The starting design was an 84-residue helical minibinder, modelled against an ArnR1-like winged helix-turn-helix domain-containing protein from Nitrososphaeria. All structures and binding effects described here were computed, not measured.

Target sequence: MADRRRFSVEYTMFSILEYMNALRQPVSKYHITTKVPGISSQRPDRISQIVDMLEKNGYVEALQTANVTYYQISQKGRDAYNRWIKEFLDFMRSL

Starting design: SMDNYYKYLMKLFEGNGDELRFGIEGILYFIIKLAENPKFSKEQWRELFKKFAEWLAKRYGLSPEVVEALEEFFEELVEEMEDQ

Predicted complex (target, then binder):
Amino acid sequence: MADRRRFSVEYTMFSILEYMNALRQPVSKYHITTKVPGISSQRPDRISQIVDMLEKNGYVEALQTANVTYYQISQKGRDAYNRWIKEFLDFMRSL
Amino acid sequence: SMDNYYKYLMKLFEGNGDELRFGIEGILYFIIKLAENPKFSKEQWRELFKKFAEWLAKRYGLSPEVVEALEEFFEELVEEMEDQ
């Protein structure tokens, strides 16, 4: 993709949710910025803003500790991810 | 443009909530990952996106104005891609 600005937002959101759905455990923002496949070349502050957007929309949950905020996928996020796969497969069958 | 993309997403999801928006964008995510391997030509992308817009319109009952916005957005995506 020569210009990734719009896909970078959507790709980042879905990449994070796909990764967190597979992990099923809380992770820090630092972990997200460094370990999620396909997005580690992006600026950490941009990834952080997208994590905040996912939290504001209820797709991830923040878990506060004394030193670090951890994040995990919510049930709403898991249900959305599973629906995306189902909808994608439905579209592919219609071709 | 980017502003047009966000404007049309907001219009598309008006009254339908965040789940419908994420549903459409989630399908788009998988479509793009699929077509990157193997690499599609621009014409193959246009045909796929035309079918996707038609499918979305039927499945979600989209108005002609929203469909036109989606088609404009999809054409912008195609123009950003490498020729094959």

The binder's second helix lay across the target's Tyr11, Phe14, Trp84 and Phe88, while its third met target Glu87, Phe91 and Leu95. Each variant swapped binder residues in the best design so far, called the baseline.

The first variant was K33F/L48I. Binder Lys33 had touched target Tyr11 and formed a salt bridge with Glu18, while Leu48 rested against target Phe91 and Leu95. The predicted binding outlook was strongly negative. No reliable pose emerged, though losing the charge pair may have contributed.

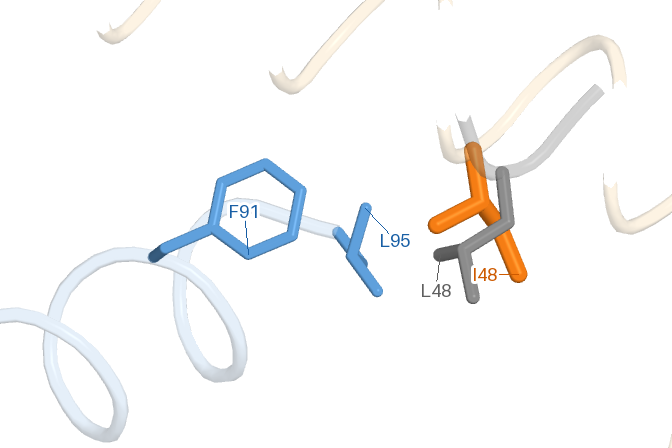
L48I beside target Phe91 and Leu95, with the old side chain gray, the new one orange and target residues blue. Each close-up shows one of several predicted models, with close polar atoms joined by dashes; only those that persist from model to model count as bonds in the text.

L48R/E76Y replaced the same leucine along with helix 4's Glu76, which had paired with target Arg6. The result was a far looser predicted binder than the baseline. Its placement was uncertain, but arginine's charge would plausibly sit badly among oily side chains.

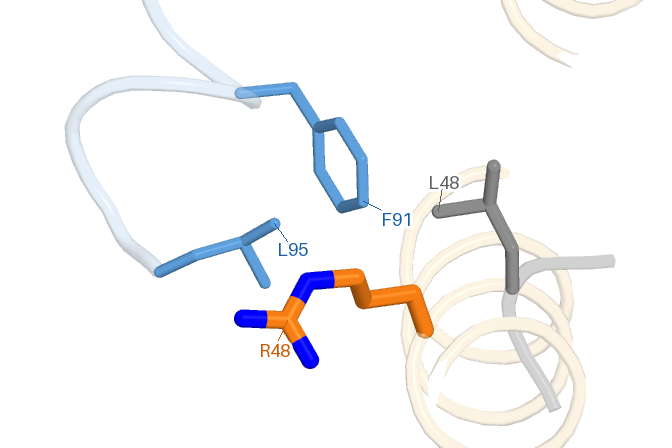
L48R with target Phe91 and Leu95.

E25P/E76Q removed that acid together with Glu25, which lay against target Phe14 and the like-charged Glu10. These swaps shifted predicted binding unfavorably. The model found no convincing pose, and proline's disruption of helix 2 may have outweighed any relief from charge repulsion.

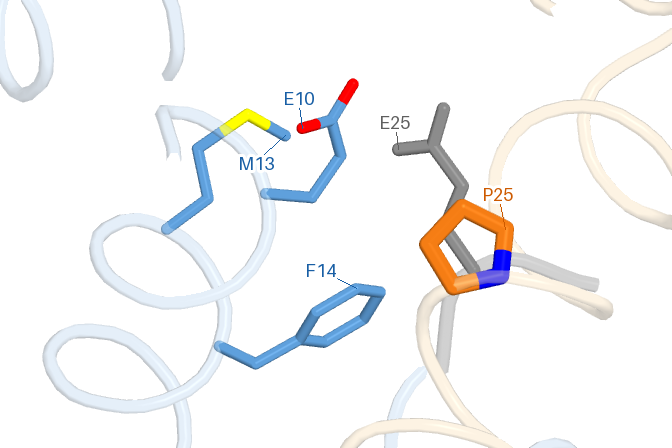
E25P with target Glu10, Met13 and Phe14.

E25D/F52K shortened Glu25 and replaced Phe52, a helix 3 neighbor of target Phe91. One would expect this variant to bind much more weakly than the baseline. It had no dependable pose, perhaps because lysine put a charge where aromatic rings had met.

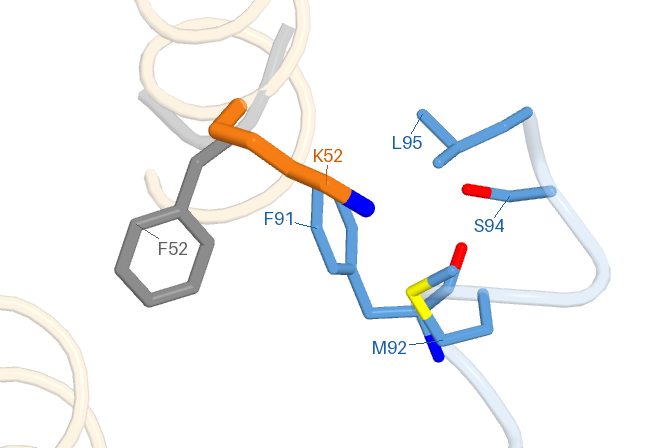
F52K, overlaid on the earlier pose, near target Phe91, Met92 and Leu95.

G26Y/E76W put large rings in place of Glu76 and of Gly26, which had only grazed target Phe14 and Trp84. Carrying them, the binder was predicted to bind worse. Tyr26 reached target Met13, Phe14, Leu17 and Trp84 and hydrogen-bonded to Phe14's backbone, while Trp76 found no lasting partner. Binder Phe22, Phe30 and Ile31 all lost interactions, suggesting that the tyrosine wedged its neighbors away.

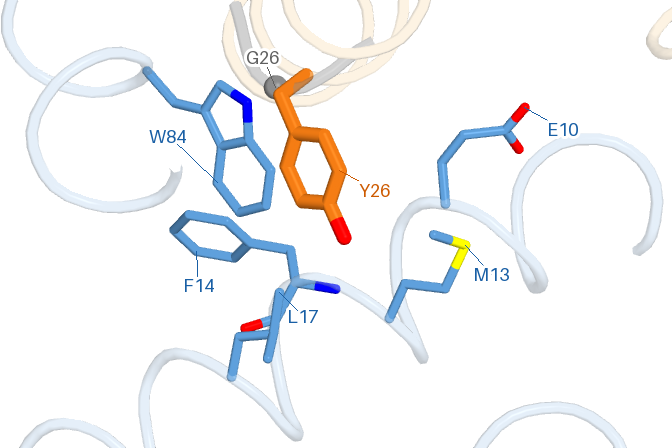
G26Y among target Met13, Phe14, Leu17 and Trp84.

G26A/I27Q changed the same glycine and the adjacent Ile27, which had leaned on target Glu87 and Phe88. The predicted outlook was strongly positive, and this became the baseline. Ala26 nestled against target Phe14 and Trp84, and Gln27 hydrogen-bonded to Trp84's backbone. Alanine probably filled a small gap and steadied the helix while glutamine added a polar anchor, although their contributions could not be separated.

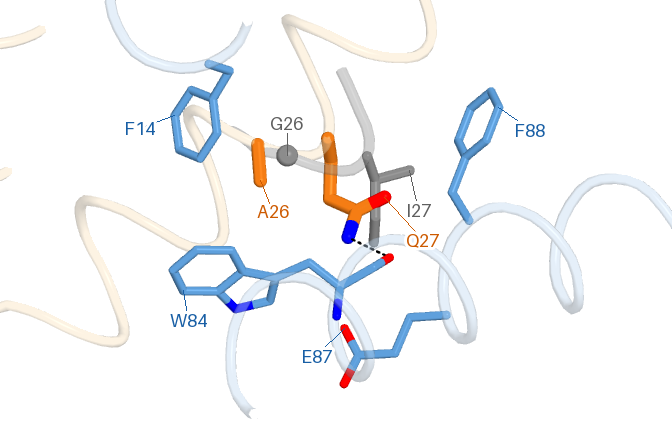
G26A/I27Q with target Phe14, Trp84, Glu87 and Phe88.

M2D/A26I replaced the new alanine and helix 1's Met2, now beside target Arg6. This gave a looser predicted binder. Asp2 made no persistent contact. Ile26 additionally reached target Met13, but binder Tyr29 lost its hydrogen bond to target Glu18 and Phe30 left target Tyr81, again hinting at crowding.

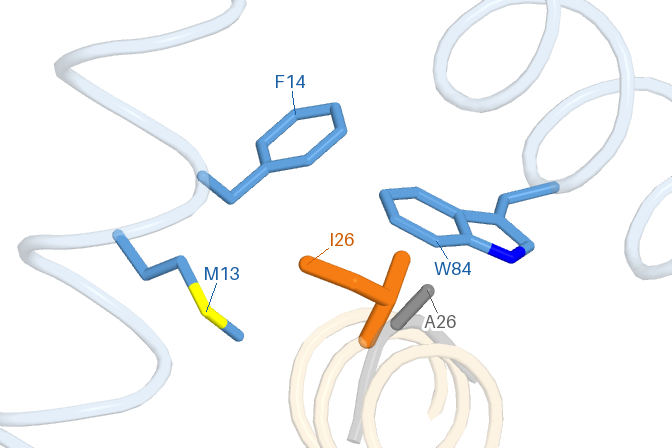
A26I with target Met13, Phe14 and Trp84.

G23N/I32V altered two helix 2 residues: Gly23, which brushed target Trp84, and Ile32, which touched target Phe7. Computed binding moved in the unfavorable direction. Asn23 gained a hydrogen bond to Trp84, but the shorter Val32 no longer reached Phe7, possibly a poor trade.

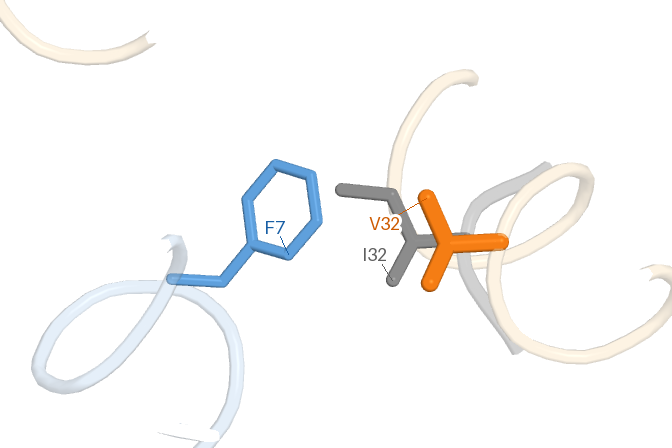
I32V with target Phe7.

In F30E/K51Y, the outgoing Phe30 had sat among target Tyr81, Trp84, Ile85 and Phe88, and Lys51 had lain along target Phe91 and Leu95. Much weaker binding would be expected of this variant. No trustworthy pose was found, and burying an acid in that hydrophobic pocket was a likely cause.

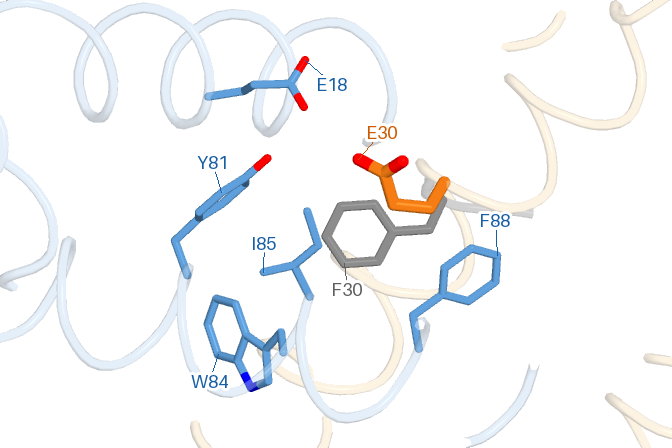
F30E, overlaid on the earlier pose, among target Tyr81, Trp84, Ile85 and Phe88.

Y6E/F52W changed Tyr6, in faint contact with target Arg6 and Glu10, and Phe52, now against target Phe88 and Phe91. With these swaps, the binder was predicted to bind far worse. The pose was unresolved. Tryptophan may have been too bulky, or losing the tyrosine may have unsettled the binder's fold.

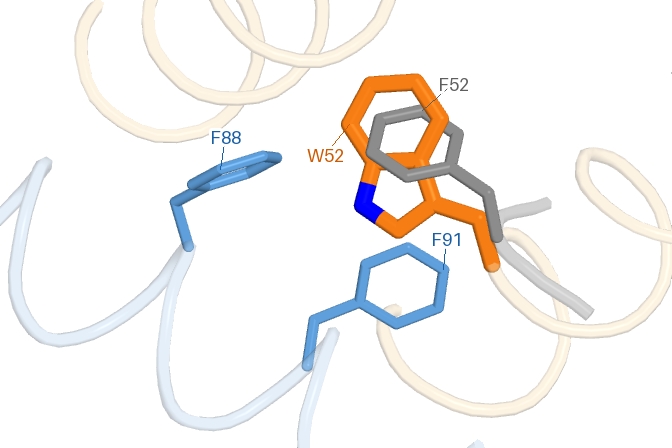
F52W with target Phe88 and Phe91.

F22M/I31N replaced Phe22, which touched target Met13, Asn57, Tyr59 and Trp84, and Ile31, which touched target Phe88. The modelled outlook was sharply negative. No clear binding arrangement emerged, and polar asparagine would be an awkward partner for Phe88's ring.

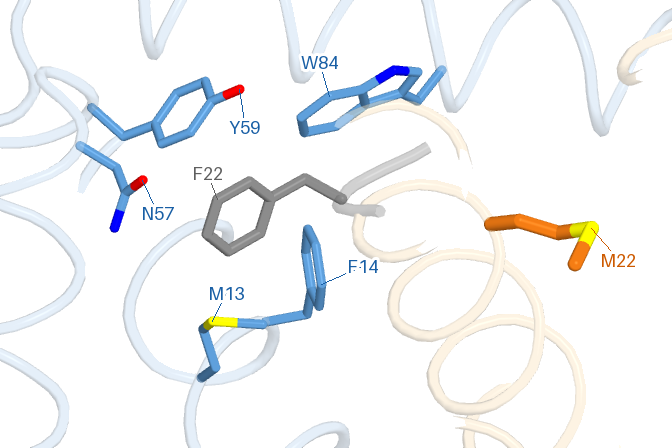
F22M, overlaid on the earlier pose, near target Met13, Asn57, Tyr59 and Trp84.

Y6P/Y29R took out Tyr6 and also Tyr29, which spanned target Tyr11, Phe14 and Ser15 and hydrogen-bonded to Glu18. The product was a much looser predicted binder. It could not be placed reliably. Proline could have disturbed helix 1, and arginine lacked the ring that had covered this patch.

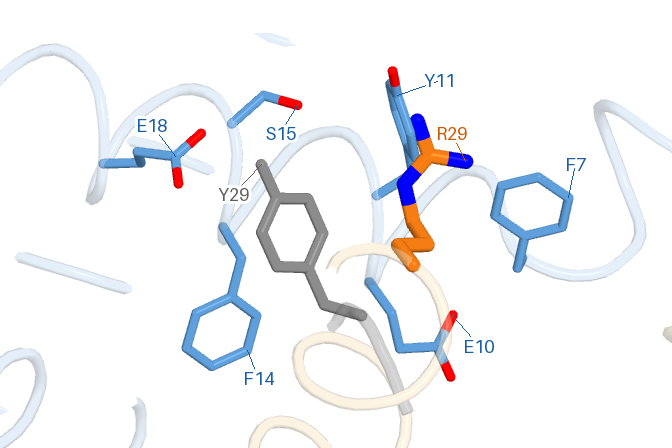
Y29R, overlaid on the earlier pose, near target Tyr11, Phe14, Ser15 and Glu18.

R21N/E76A involved Arg21, which skimmed target Met53, and Glu76, which by now had no regular target partner. The swaps left predicted binding about where it was, and the baseline stayed. Neither new residue held a contact and binder Met2 slipped off target Arg6, suggesting that these positions were peripheral.

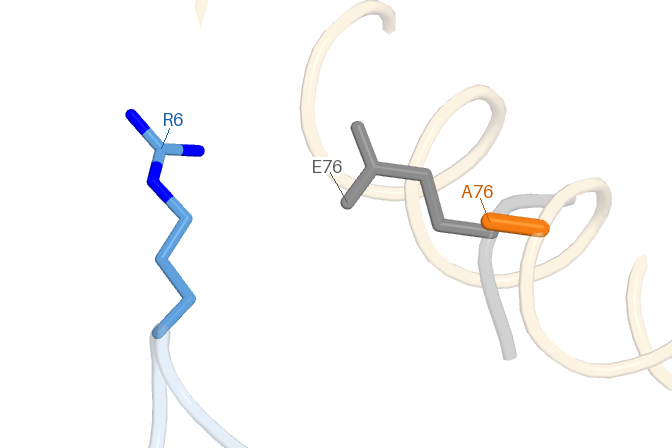
E76A with target Arg6.

Q27I/F73D replaced Gln27, the partner of target Trp84's backbone, and helix 4's Phe73, which had no stable target contact. One would expect far weaker binding here. The binder shifted, Ile27 met target Glu87 without the hydrogen bond, and binder Glu19 lost its salt bridge to target Arg83. Asp73 stayed clear of the target but may have weakened the binder's core.

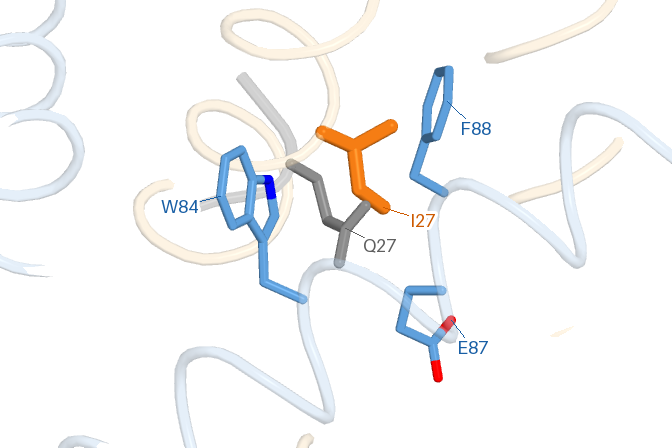
Q27I with target Trp84, Glu87 and Phe88.

F22M/R59K revisited Phe22, in its hollow beside target Trp84, and changed helix 3's Arg59, which formed a salt bridge with target Glu87. Carrying both, the binder was predicted to bind better, and it became the baseline. Met22 kept target Met13, Tyr59 and Trp84 and exchanged Asn57 for Phe14, while Lys59 kept the bridge and lay snugly against Glu87. Flexible methionine may have fitted the hollow better, though neither swap was tested alone. The result also pointed to I31N as the likelier problem in F22M/I31N.

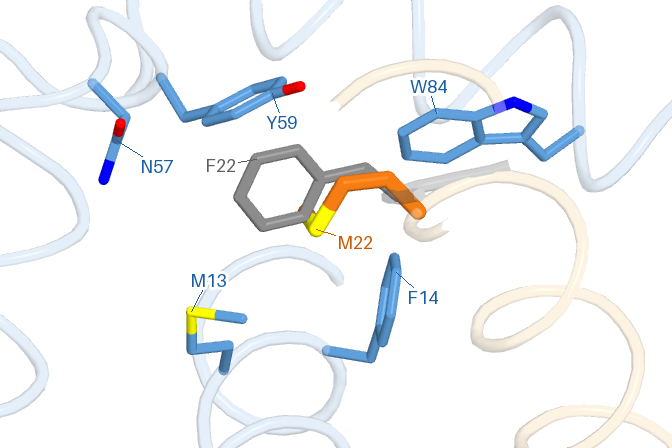
F22M with target Met13, Phe14, Asn57, Tyr59 and Trp84.

F30L/E36F changed the pocket-filling Phe30 and also Glu36, which paired with target Arg6 and hydrogen-bonded to Tyr11. The computed outlook was strongly negative. No credible pose remained, possibly because leucine underfilled the pocket while phenylalanine erased the polar links.

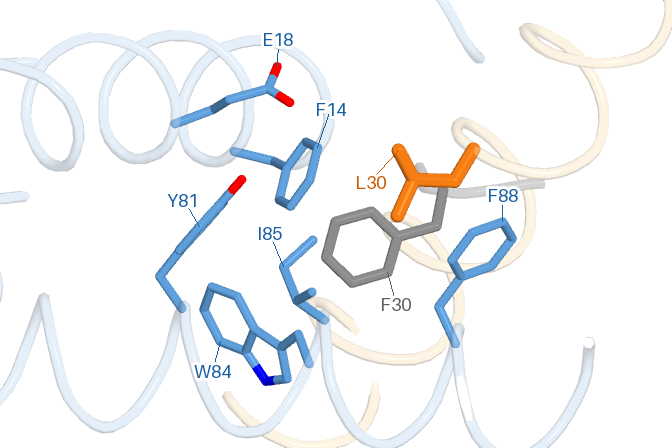
F30L among target Tyr81, Trp84, Ile85 and Phe88.

Y29F/F30L removed the Tyr29 hydroxyl that bonded to target Glu18 and again shrank Phe30. This yielded a far looser predicted binder. The pose moved, and neither new residue kept a consistent target contact. Together, these seemingly conservative swaps appeared to undo the center of the interface.

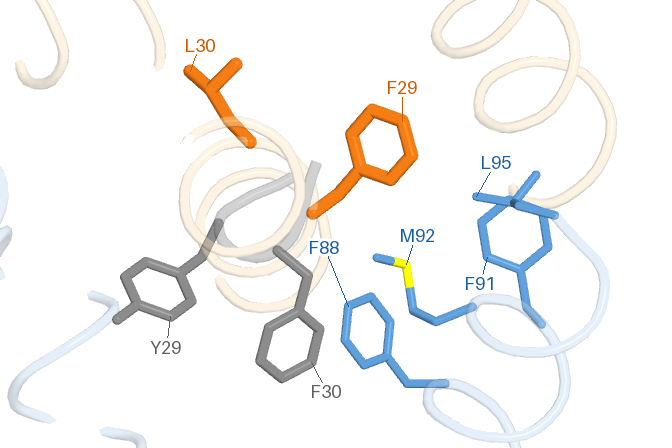
Y29F/F30L, with the old binder overlaid on the new pose, near target Phe88, Phe91, Met92 and Leu95.

A26G/Q27I restored the starting residues in place of Ala26, against target Phe14 and Trp84, and Gln27, bonded to Trp84's backbone. Predicted binding shifted very unfavorably. The binder moved, Gly26 made only glancing contact, and Ile27 returned to target Glu87 and Phe88 without the hydrogen bond. This supported the value of the alanine and glutamine as a pair.

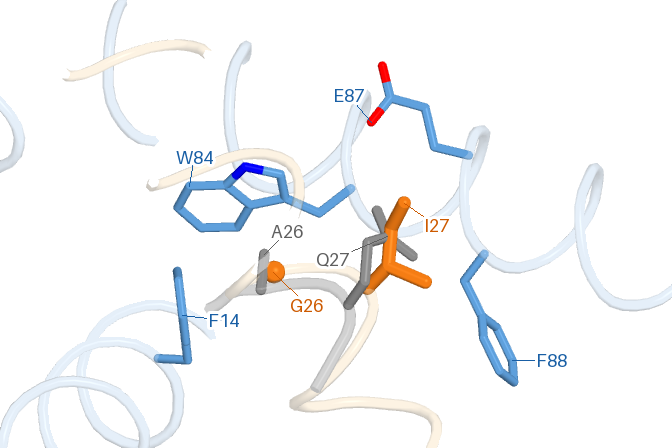
A26G/Q27I with target Phe14, Trp84, Glu87 and Phe88.

The best design overall carried F22M/G26A/I27Q/R59K. It had a confidently modelled interface and was predicted to bind far better than the start.

Final design: SMDNYYKYLMKLFEGNGDELRMGIEAQLYFIIKLAENPKFSKEQWRELFKKFAEWLAKKYGLSPEVVEALEEFFEELVEEMEDQ

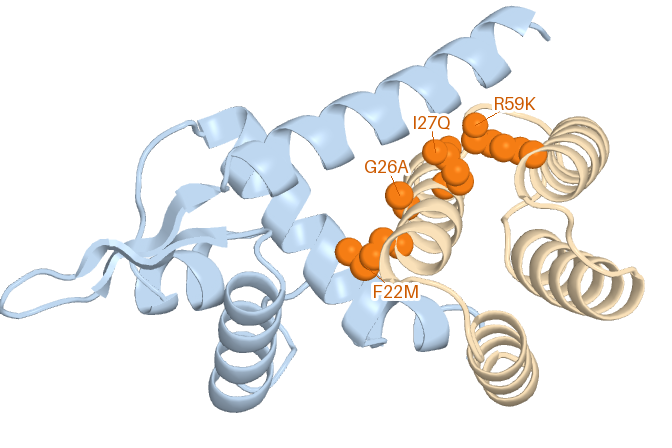
The final complex, with the target pale blue, the binder pale orange and side chains that differ from the start as orange spheres.

For this target, the predictions favor a closely fitted helix 2, with the caveat that swaps always came in pairs. That means flexible, hydrophobic methionine at binder position 22, small alanine at 26 against target Phe14 and Trp84, and glutamine at 27 to reach Trp84's backbone. Tyr29 supplies a ring and a hydroxyl for the target patch around Glu18, Phe30 fills the pocket lined by target Tyr81, Trp84, Ile85 and Phe88, and position 31 appears to need a nonpolar side chain.

Around that center, the predictions favor keeping binder Leu48 and Phe52 against target Phe91, with Lys59 and Glu36 pairing with target Glu87 and Arg6. They disfavor bulk at 26, a smaller side chain at 30, charges in the hydrophobic patches and prolines within helices. Extra contacts at one position did not ensure better predicted binding, particularly when its neighbors lost theirs.